Side-chain changes in a minibinder for molybdopterin synthase

The target is molybdopterin synthase catalytic subunit 1 from Actinomycetota.

Target sequence: MTDAVRLVDLRETPLDVAEVLAALDDAESGGLTLFVGRVRDHDRGKGVSGLDYSAHPTALDKLREVAEKVAAEHDVQGVAAVHRVGSLAIGDIAVVVATTASHRGDAFAASRALIDTLKAEVPVWKHQRFADGSEEWVGTP

Starting binder sequence: SNFFEEYSYWGALLAFIARNDKGLYVADLYFMFKGEVFVVRSKEYNTRLEAVEDALREFDKVKQ

Predicted starting complex, target first:
């Protein structure tokens, strides 16, 4: 329905911030808010040896639904959201969210809403592997 | 609660990029240090990506 949602995807390959910015290049706005989330090298005092993101089969549809809801409820001209799935290394980008709006406050509010709603409603979660070979699910819906 | 605290703490980058009166992009990079939000600002560039990359370089200089 709305043309504001410019890019929504789940990717098994490295995320590209330049691609996300380019998807919003033609949006008229006062500015763009960019959020980039990366994989960290430790969790709760244990060394991390590997990290995987898994996605429920409905995750892409849900991410698009979330992006469309945010675009409809906020005064924005452009919205983009991509999330990495599969195996990630330390420092890899797990998620990129961007919004464009005429006013800085609107862009921040939309990005905040998108990130929070994504975390709460999109069924993508991580499996952490530790140096001792144990595993842990994090963020299960 | 503070949006920047949650996302800065987890290795997140938060930036705002806007076009100025000359048609050039400037990026503000936001980070949290000791409960306060700080901003590092890029120089002017023809693209949003260049502005963000410059802000990241400026952040590397000041995070000490």
């Amino acid at each position: 329905m709305t043309d504001a949602v410019r890019l929504v995807d789940l990717r098994e390959t490295p995320l590209d911030v330049a691609e996300v910015l380019a998807a919003l290049d033609d949006a008229e706005s006062g500015g763009l808010t960019l959020f980039v989330g990366r994989v960290r090298d430790h969790d709760r005092g244990k060394g991390v040896s590997g990290l995987d993101y898994s996605a429920h089969p409905t995750a892409l549809d849900k991410l698009r639904e979330v992006a469309e809801k945010v675009a409809a409820e906020h005064d924005v001209q452009g919205v983009a959201a991509v999330h990495r799935v599969g195996s990630l290394a330390i420092g890899d980008i797990a998620v990129v969210v961007a919004t464009t709006a005429s006013h800085r406050g609107d862009a921040f509010a939309a990005s905040r809403a998108l990130i929070d709603t994504l975390k709460a409603e999109v069924p993508v979660w991580k499996h952490q592997r530790f140096a001792d070979g144990s595993e842990e699910w994090v963020g299960t819906p | 609660s503070n949006f920047f605290e949650e996302y800065s703490y987890w290795g997140a980058l938060l930036a705002f990029i806007a076009r100025n009166d000359k048609g050039l992009y400037v990026a503000d990079l936001y980070f949290m240090f000791k409960g306060e939000v700080f901003v590092v600002r890029s120089k002017e560039y023809n693209t949003r990506l260049e502005a963000v990359e410059d802000a990241l370089r400026e952040f590397d200089k000041v995070k000490q």

All structures and binding effects described here are computed predictions, and none is an experimental measurement.

The first variant, Leu14Ala, shortens a residue in the binder's first strand that only grazes target Thr33 and Leu34. It ranks worse than the starting design, which remains the current lead. Ala14 retains a faint contact with Leu34, while neighboring binder Leu13 stops packing against target Val36. The leucine may help seat the strand despite making little direct contact.

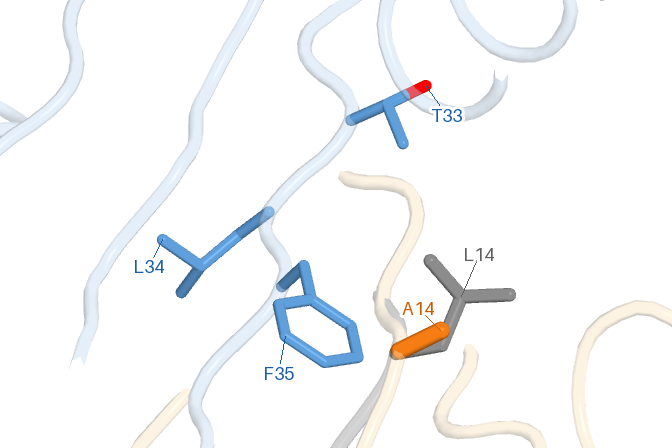
Leu14Ala near target Thr33, Leu34 and Phe35, with the old side chain in gray, the new one in orange and target residues in blue. Here and below, any dashes link polar atoms that lie close in one sampled model; the text follows the consensus of the predictions, so the two can differ.

Val52Gly removes a side chain in the binder's helix that rests against target Leu34. The variant comes out far behind in the prediction. Gly52 makes no lasting contact with the target, and binder Leu13 again loses its packing against target Val36. Glycine probably leaves a hydrophobic gap, and its flexibility may also destabilize the helix.

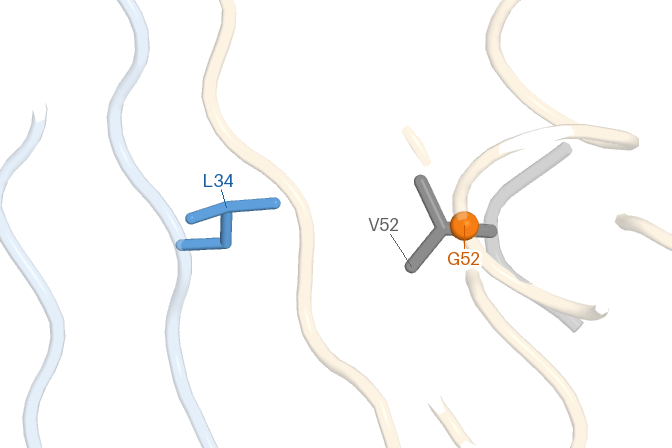
Val52Gly beside target Leu34.

In the first strand, Gly11Asp adds a side chain where the glycine only brushes target Val36, Arg38 and Arg40. The change is predicted to be helpful, and this variant becomes the current lead. Asp11 forms a backbone hydrogen bond with Arg38 and lies against both arginines. An acidic residue plausibly suits this basic patch and helps extend the pairing between binder and target strands.

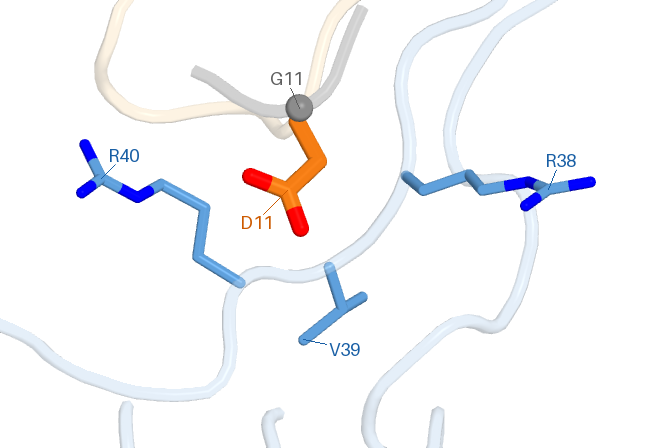
Gly11Asp with target Arg38, Val39 and Arg40.

Tyr9Glu replaces a binder loop tyrosine that, in the current lead, leans on target Lys119 and Lys126. The variant ranks better and takes over as the current lead, carrying Tyr9Glu/Gly11Asp. Glu9 gives up the packing against Lys126 but stays against Lys119 and forms a salt bridge with it. Pairing with the lysine's charge appears to be worth more than the ring's broader contact.

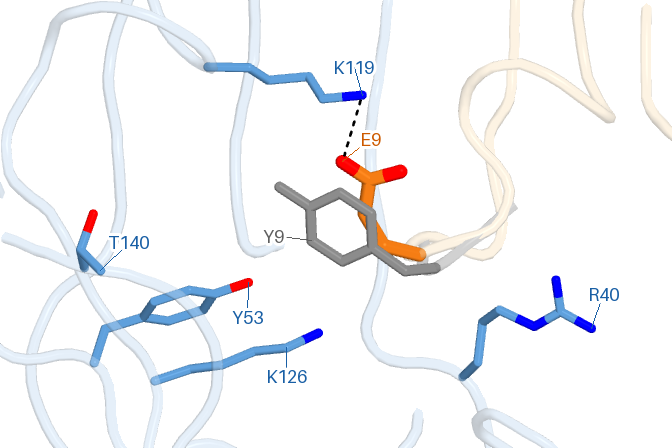
Tyr9Glu among target Arg40, Tyr53, Lys119, Lys126 and Thr140.

Near the binder's amino terminus, Phe3Val alters a loop residue that sits against target Phe35 and Phe108. The result is expected to be a weaker binder. Val3 contacts target Phe35 and Arg112 but no longer Phe108, and binder Tyr7 and Glu9 lose some packing as well. The larger ring probably spans the target's aromatic patch in a way that steadies the rest of the loop.

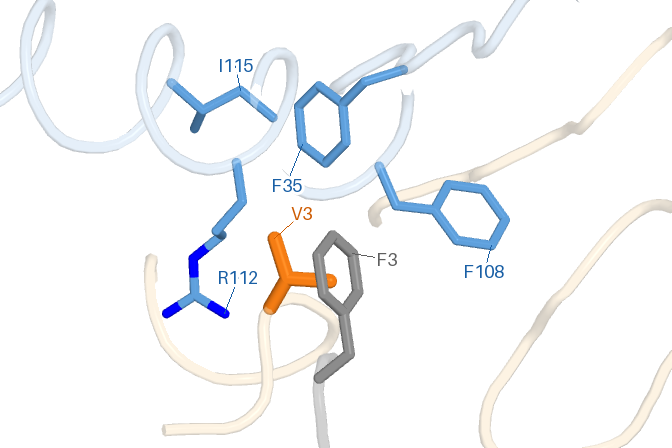
Phe3Val with target Phe35, Phe108, Arg112 and Ile115.

Glu9Val puts a branched hydrocarbon in place of the glutamate that lies along target Lys119 and pairs with its charge. This change is predicted to be harmful. Val9 has only glancing contact with target Arg40, Lys119 and Lys126, and the salt bridge is gone. Since glutamate outranks both tyrosine and valine, a negative charge within reach of Lys119 is the likely advantage.

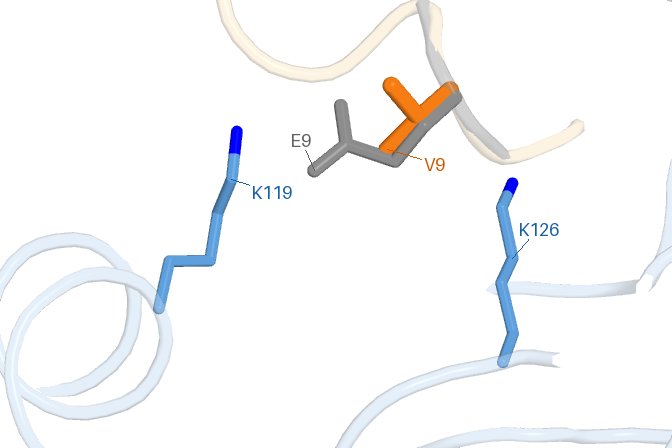
Glu9Val near target Lys119 and Lys126.

Tyr25Trp enlarges an aromatic residue in the binder's second strand that has no persistent contact with the target. The variant ranks about level with the current lead and is not carried forward. Trp25 also fails to engage the target. Although contacts shift elsewhere, the position seems too peripheral for the size of its ring to matter.

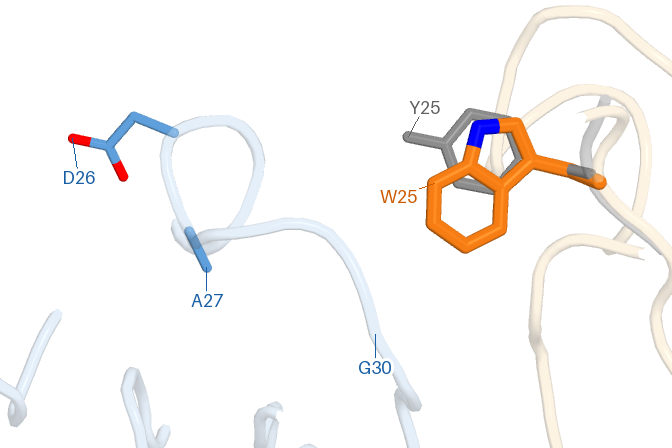
Tyr25Trp with target Asp26, Ala27 and Gly30.

Back in the binder's loop, Glu6Gly removes a side chain that forms a salt bridge with target Arg112. The variant ranks far worse. Gly6 merely skims target Lys119, and binder Phe3, Tyr7 and Glu9 lose packing against target Phe108, Asp116 and Lys119, respectively. The missing charge pair and the added flexibility may together unsettle the loop, though this variant cannot separate the two effects.

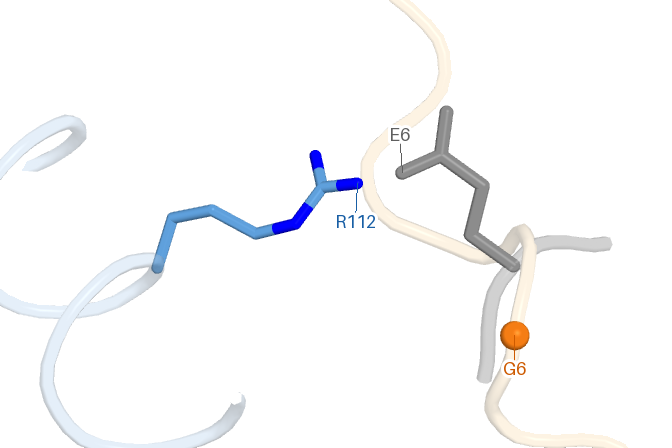
Glu6Gly beside target Arg112.

Leu13Ser places a small polar residue in the first strand, where leucine both packs against target Val36 and shares a backbone hydrogen bond with it. The change is predicted to be harmless but brings no gain, so the current lead keeps leucine. Ser13 loses the packing and preserves the hydrogen bond, suggesting that the main chain does the important work here.

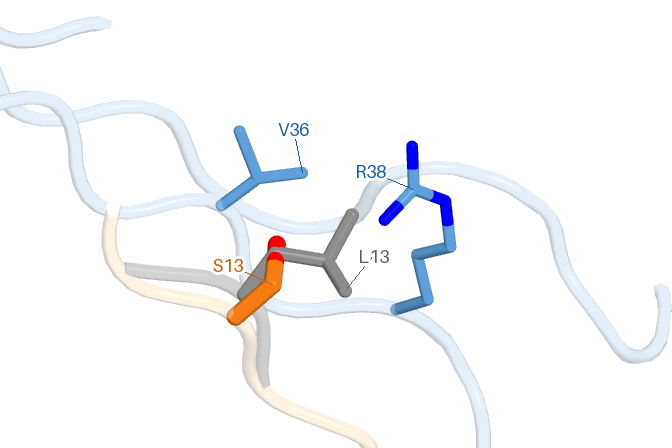
Leu13Ser with target Val36 and Arg38.

One position earlier in that strand, Ala12Arg swaps a methyl group resting on target Phe35 for a long, positively charged side chain. It comes out behind in the prediction. Arg12 still contacts Phe35, but binder Asp11 loses the packing and salt bridge it has with target Arg38 in the current lead. The added bulk, or the positive charge near the target's arginines, probably disturbs the neighboring interactions.

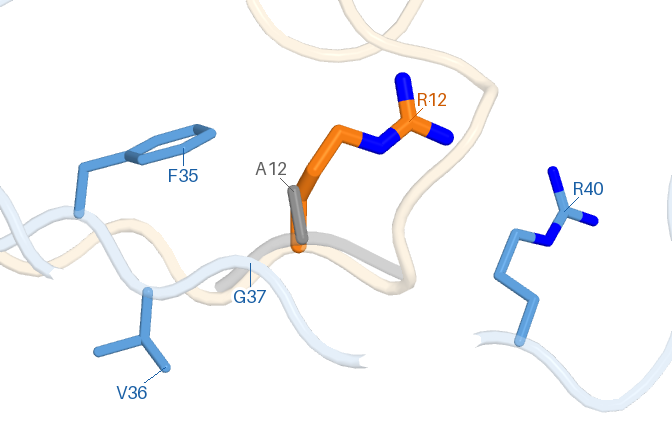
Ala12Arg among target Phe35, Val36, Gly37 and Arg40.

Arg48Leu changes a helix residue that forms a salt bridge with target Asp25, donates a hydrogen bond to the backbone of Asp26 and lies against Leu32. The ranking is essentially unchanged, and the current lead stays. Leu48 gives up the polar interactions and nestles against target Leu21 and Leu32, while binder Leu49 loses its packing against Leu21. Hydrophobic contact may roughly compensate for what is lost.

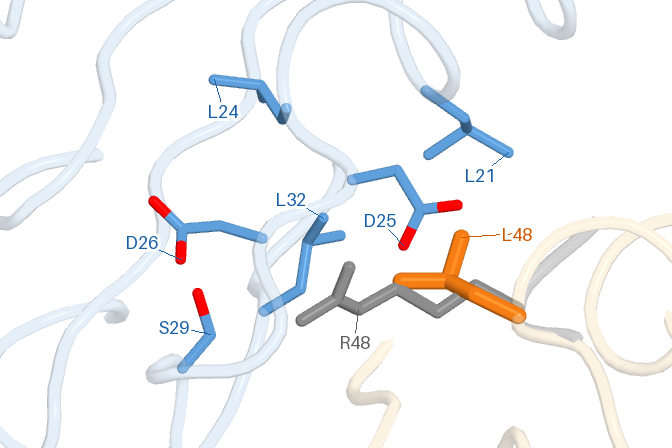
Arg48Leu with target Leu21, Leu24, Asp25, Asp26, Ser29 and Leu32.

Arg19Asn shortens and neutralizes a first-strand residue that has only slight contact with target Ala27. This variant comes out neither ahead nor behind and is set aside. Asn19 lightly brushes target Glu28, Ser29 and Gly30. Neither side chain engages the target firmly, which probably explains the indifference.

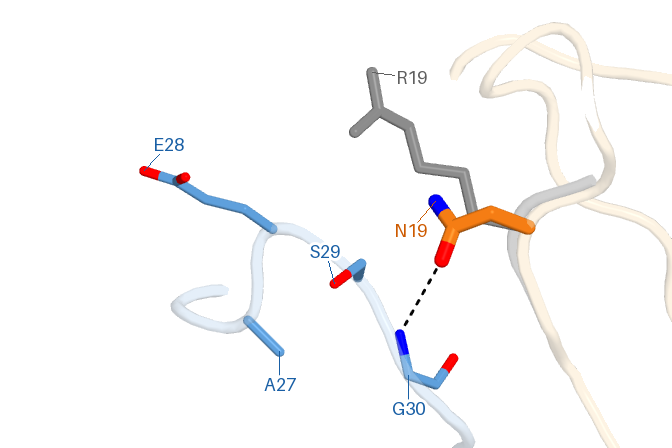
Arg19Asn near target Ala27, Glu28, Ser29 and Gly30.

Tyr7Glu replaces a binder loop residue that packs against target Phe35, Ile115, Asp116 and Lys119 and also hydrogen bonds to Asp116. A weaker binder is expected. Glu7 is left with a marginal contact to target Arg40, and the loop rearranges, breaking the salt bridge between binder Glu6 and target Arg112. Glutamate is probably a poor cover for this partly hydrophobic surface and may be repelled by Asp116.

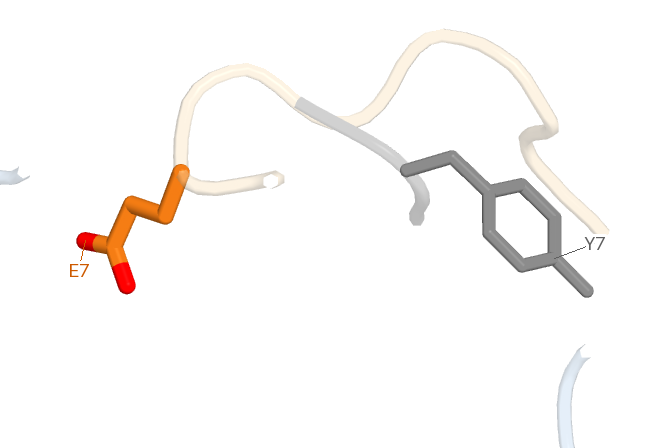
Tyr7Glu, with the old binder superimposed on the new pose and no target residue near enough to be drawn.

In the helix, Phe59His exchanges a ring that lies against target Arg38 for a smaller, more polar one. The variant comes out ahead in the prediction, making Tyr9Glu/Gly11Asp/Phe59His the current lead. His59 hardly contacts Arg38, but binder Leu13 now packs against that arginine, and binder Arg48 gains a hydrogen bond to the backbone of target Leu24. The helix may settle more comfortably, although the contacts do not clearly explain the gain.

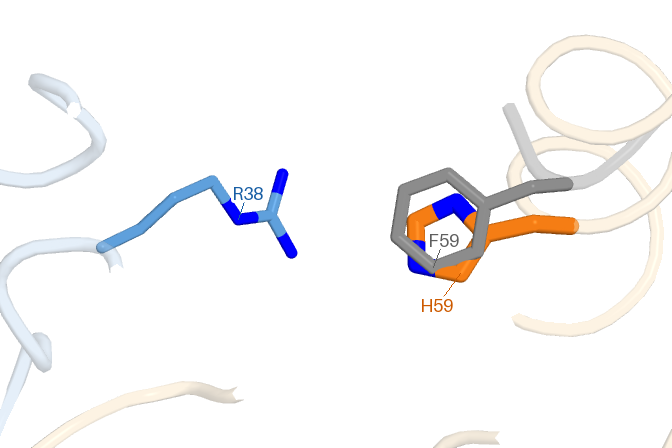
Phe59His beside target Arg38.

Lys63Thr removes a positive charge near the end of the binder's helix that sits close to the likewise positive target Arg38. The change is predicted to be harmless, without benefit, and is not kept. Thr63 has no stable contact with the target. The repulsion it relieves was probably small, as is common for a flexible lysine that can turn toward solvent.

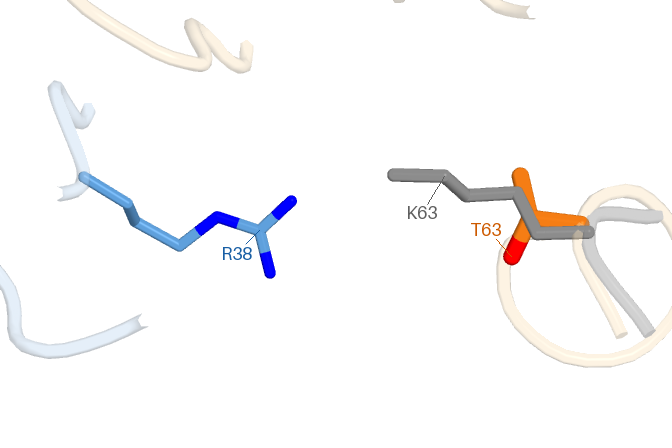
Lys63Thr with target Arg38.

Tyr30Phe takes the hydroxyl group off a second-strand residue that, in the current lead, only just reaches target Arg104. The two designs rank about equally, so tyrosine stays. Phe30 makes no consistent contact with the target, which suggests that the hydroxyl contributes little in this setting.

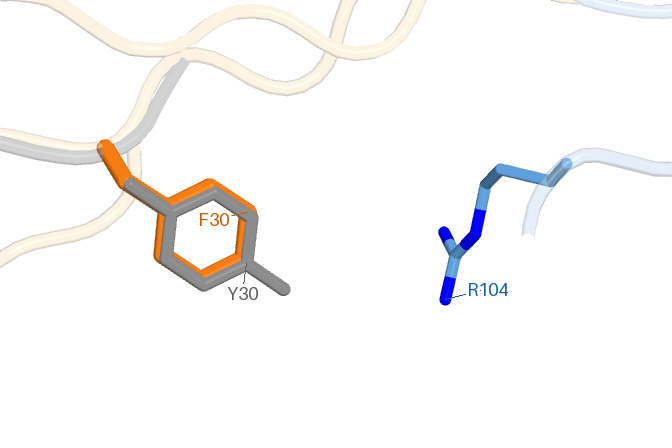
Tyr30Phe with target Arg104.

Leu13Thr alters the strand leucine that now packs against target Val36 and Arg38 while hydrogen bonding to the Val36 backbone. The prediction shows no appreciable difference, and the current lead is retained. Thr13 keeps the backbone bond and loses the packing. As with serine, strand pairing appears to matter more than the side chain at this position.

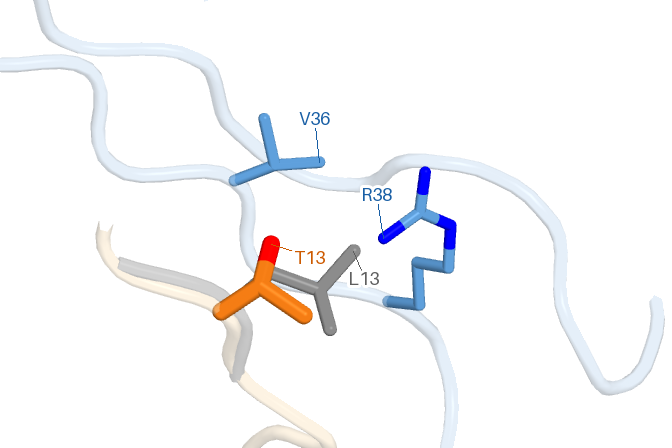
Leu13Thr near target Val36 and Arg38.

Ile17Ala trims a first-strand residue that meets target Leu32 through both side-chain packing and a backbone hydrogen bond. The variant ranks worse. Ala17 preserves the hydrogen bond but loses the packing, and binder Phe16 no longer rests against target Arg104. Here backbone pairing alone seems insufficient, and a larger hydrophobic side chain probably helps secure this part of the strand.

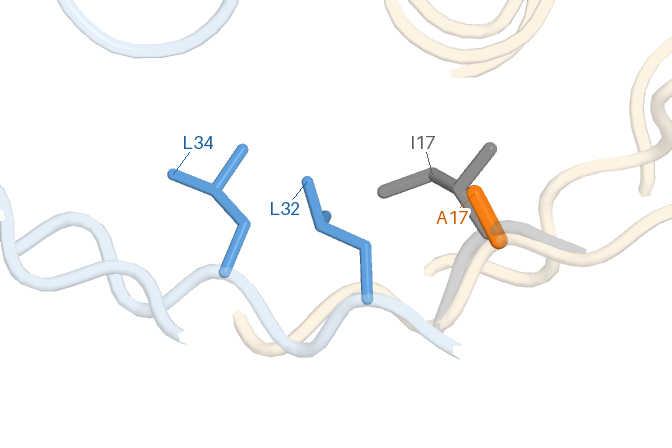
Ile17Ala with target Leu32 and Leu34.

The best design overall is Tyr9Glu/Gly11Asp/Phe59His. It ranks far better than the starting design, and its interface is predicted with confidence.

Final binder sequence: SNFFEEYSEWDALLAFIARNDKGLYVADLYFMFKGEVFVVRSKEYNTRLEAVEDALREHDKVKQ

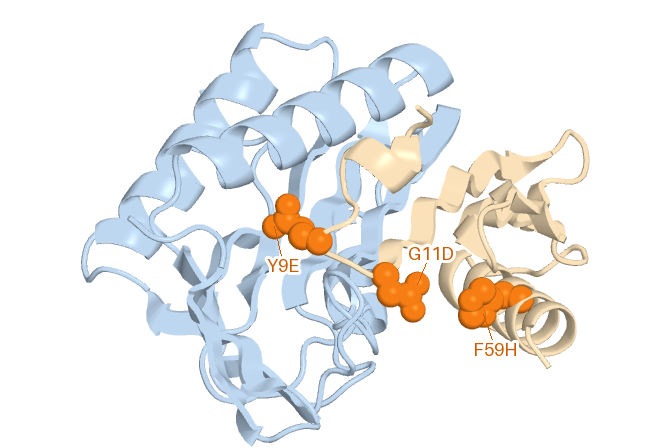
The final complex, with the target in pale blue, the binder in pale orange and the side chains changed by Tyr9Glu/Gly11Asp/Phe59His as orange spheres.

The predictions favor a binder whose first strand pairs with the target's, using the backbones of binder residues 11, 13, 15 and 17 to meet target Arg38, Val36, Leu34 and Leu32. Hydrophobic side chains support this pairing: binder Ile17 against target Leu32, binder Val52 against target Leu34, and Leu14 within the binder strand. In the binder's loop, aromatic rings are preferred at positions 3 and 7, where they cover the surface around target Phe35, Phe108 and Ile115. Binder Trp10 and Phe16 also sit in the modelled interface, though no variant tests them.

Acidic side chains are favored where they face the target's basic residues, with binder Glu6 at Arg112, Glu9 at Lys119, and Asp11 at Arg38 and Arg40. Histidine is preferred to phenylalanine at binder position 59, for less certain reasons, while positions 13, 19, 25, 30, 48 and 63 tolerate the replacements tried. The predictions weigh most heavily against glycine at binder positions 6 and 52. They also disfavor the smaller side chains tried at 3, 14 and 17, valine at 9, arginine in place of the compact Ala12, and glutamate in place of the Tyr7 ring.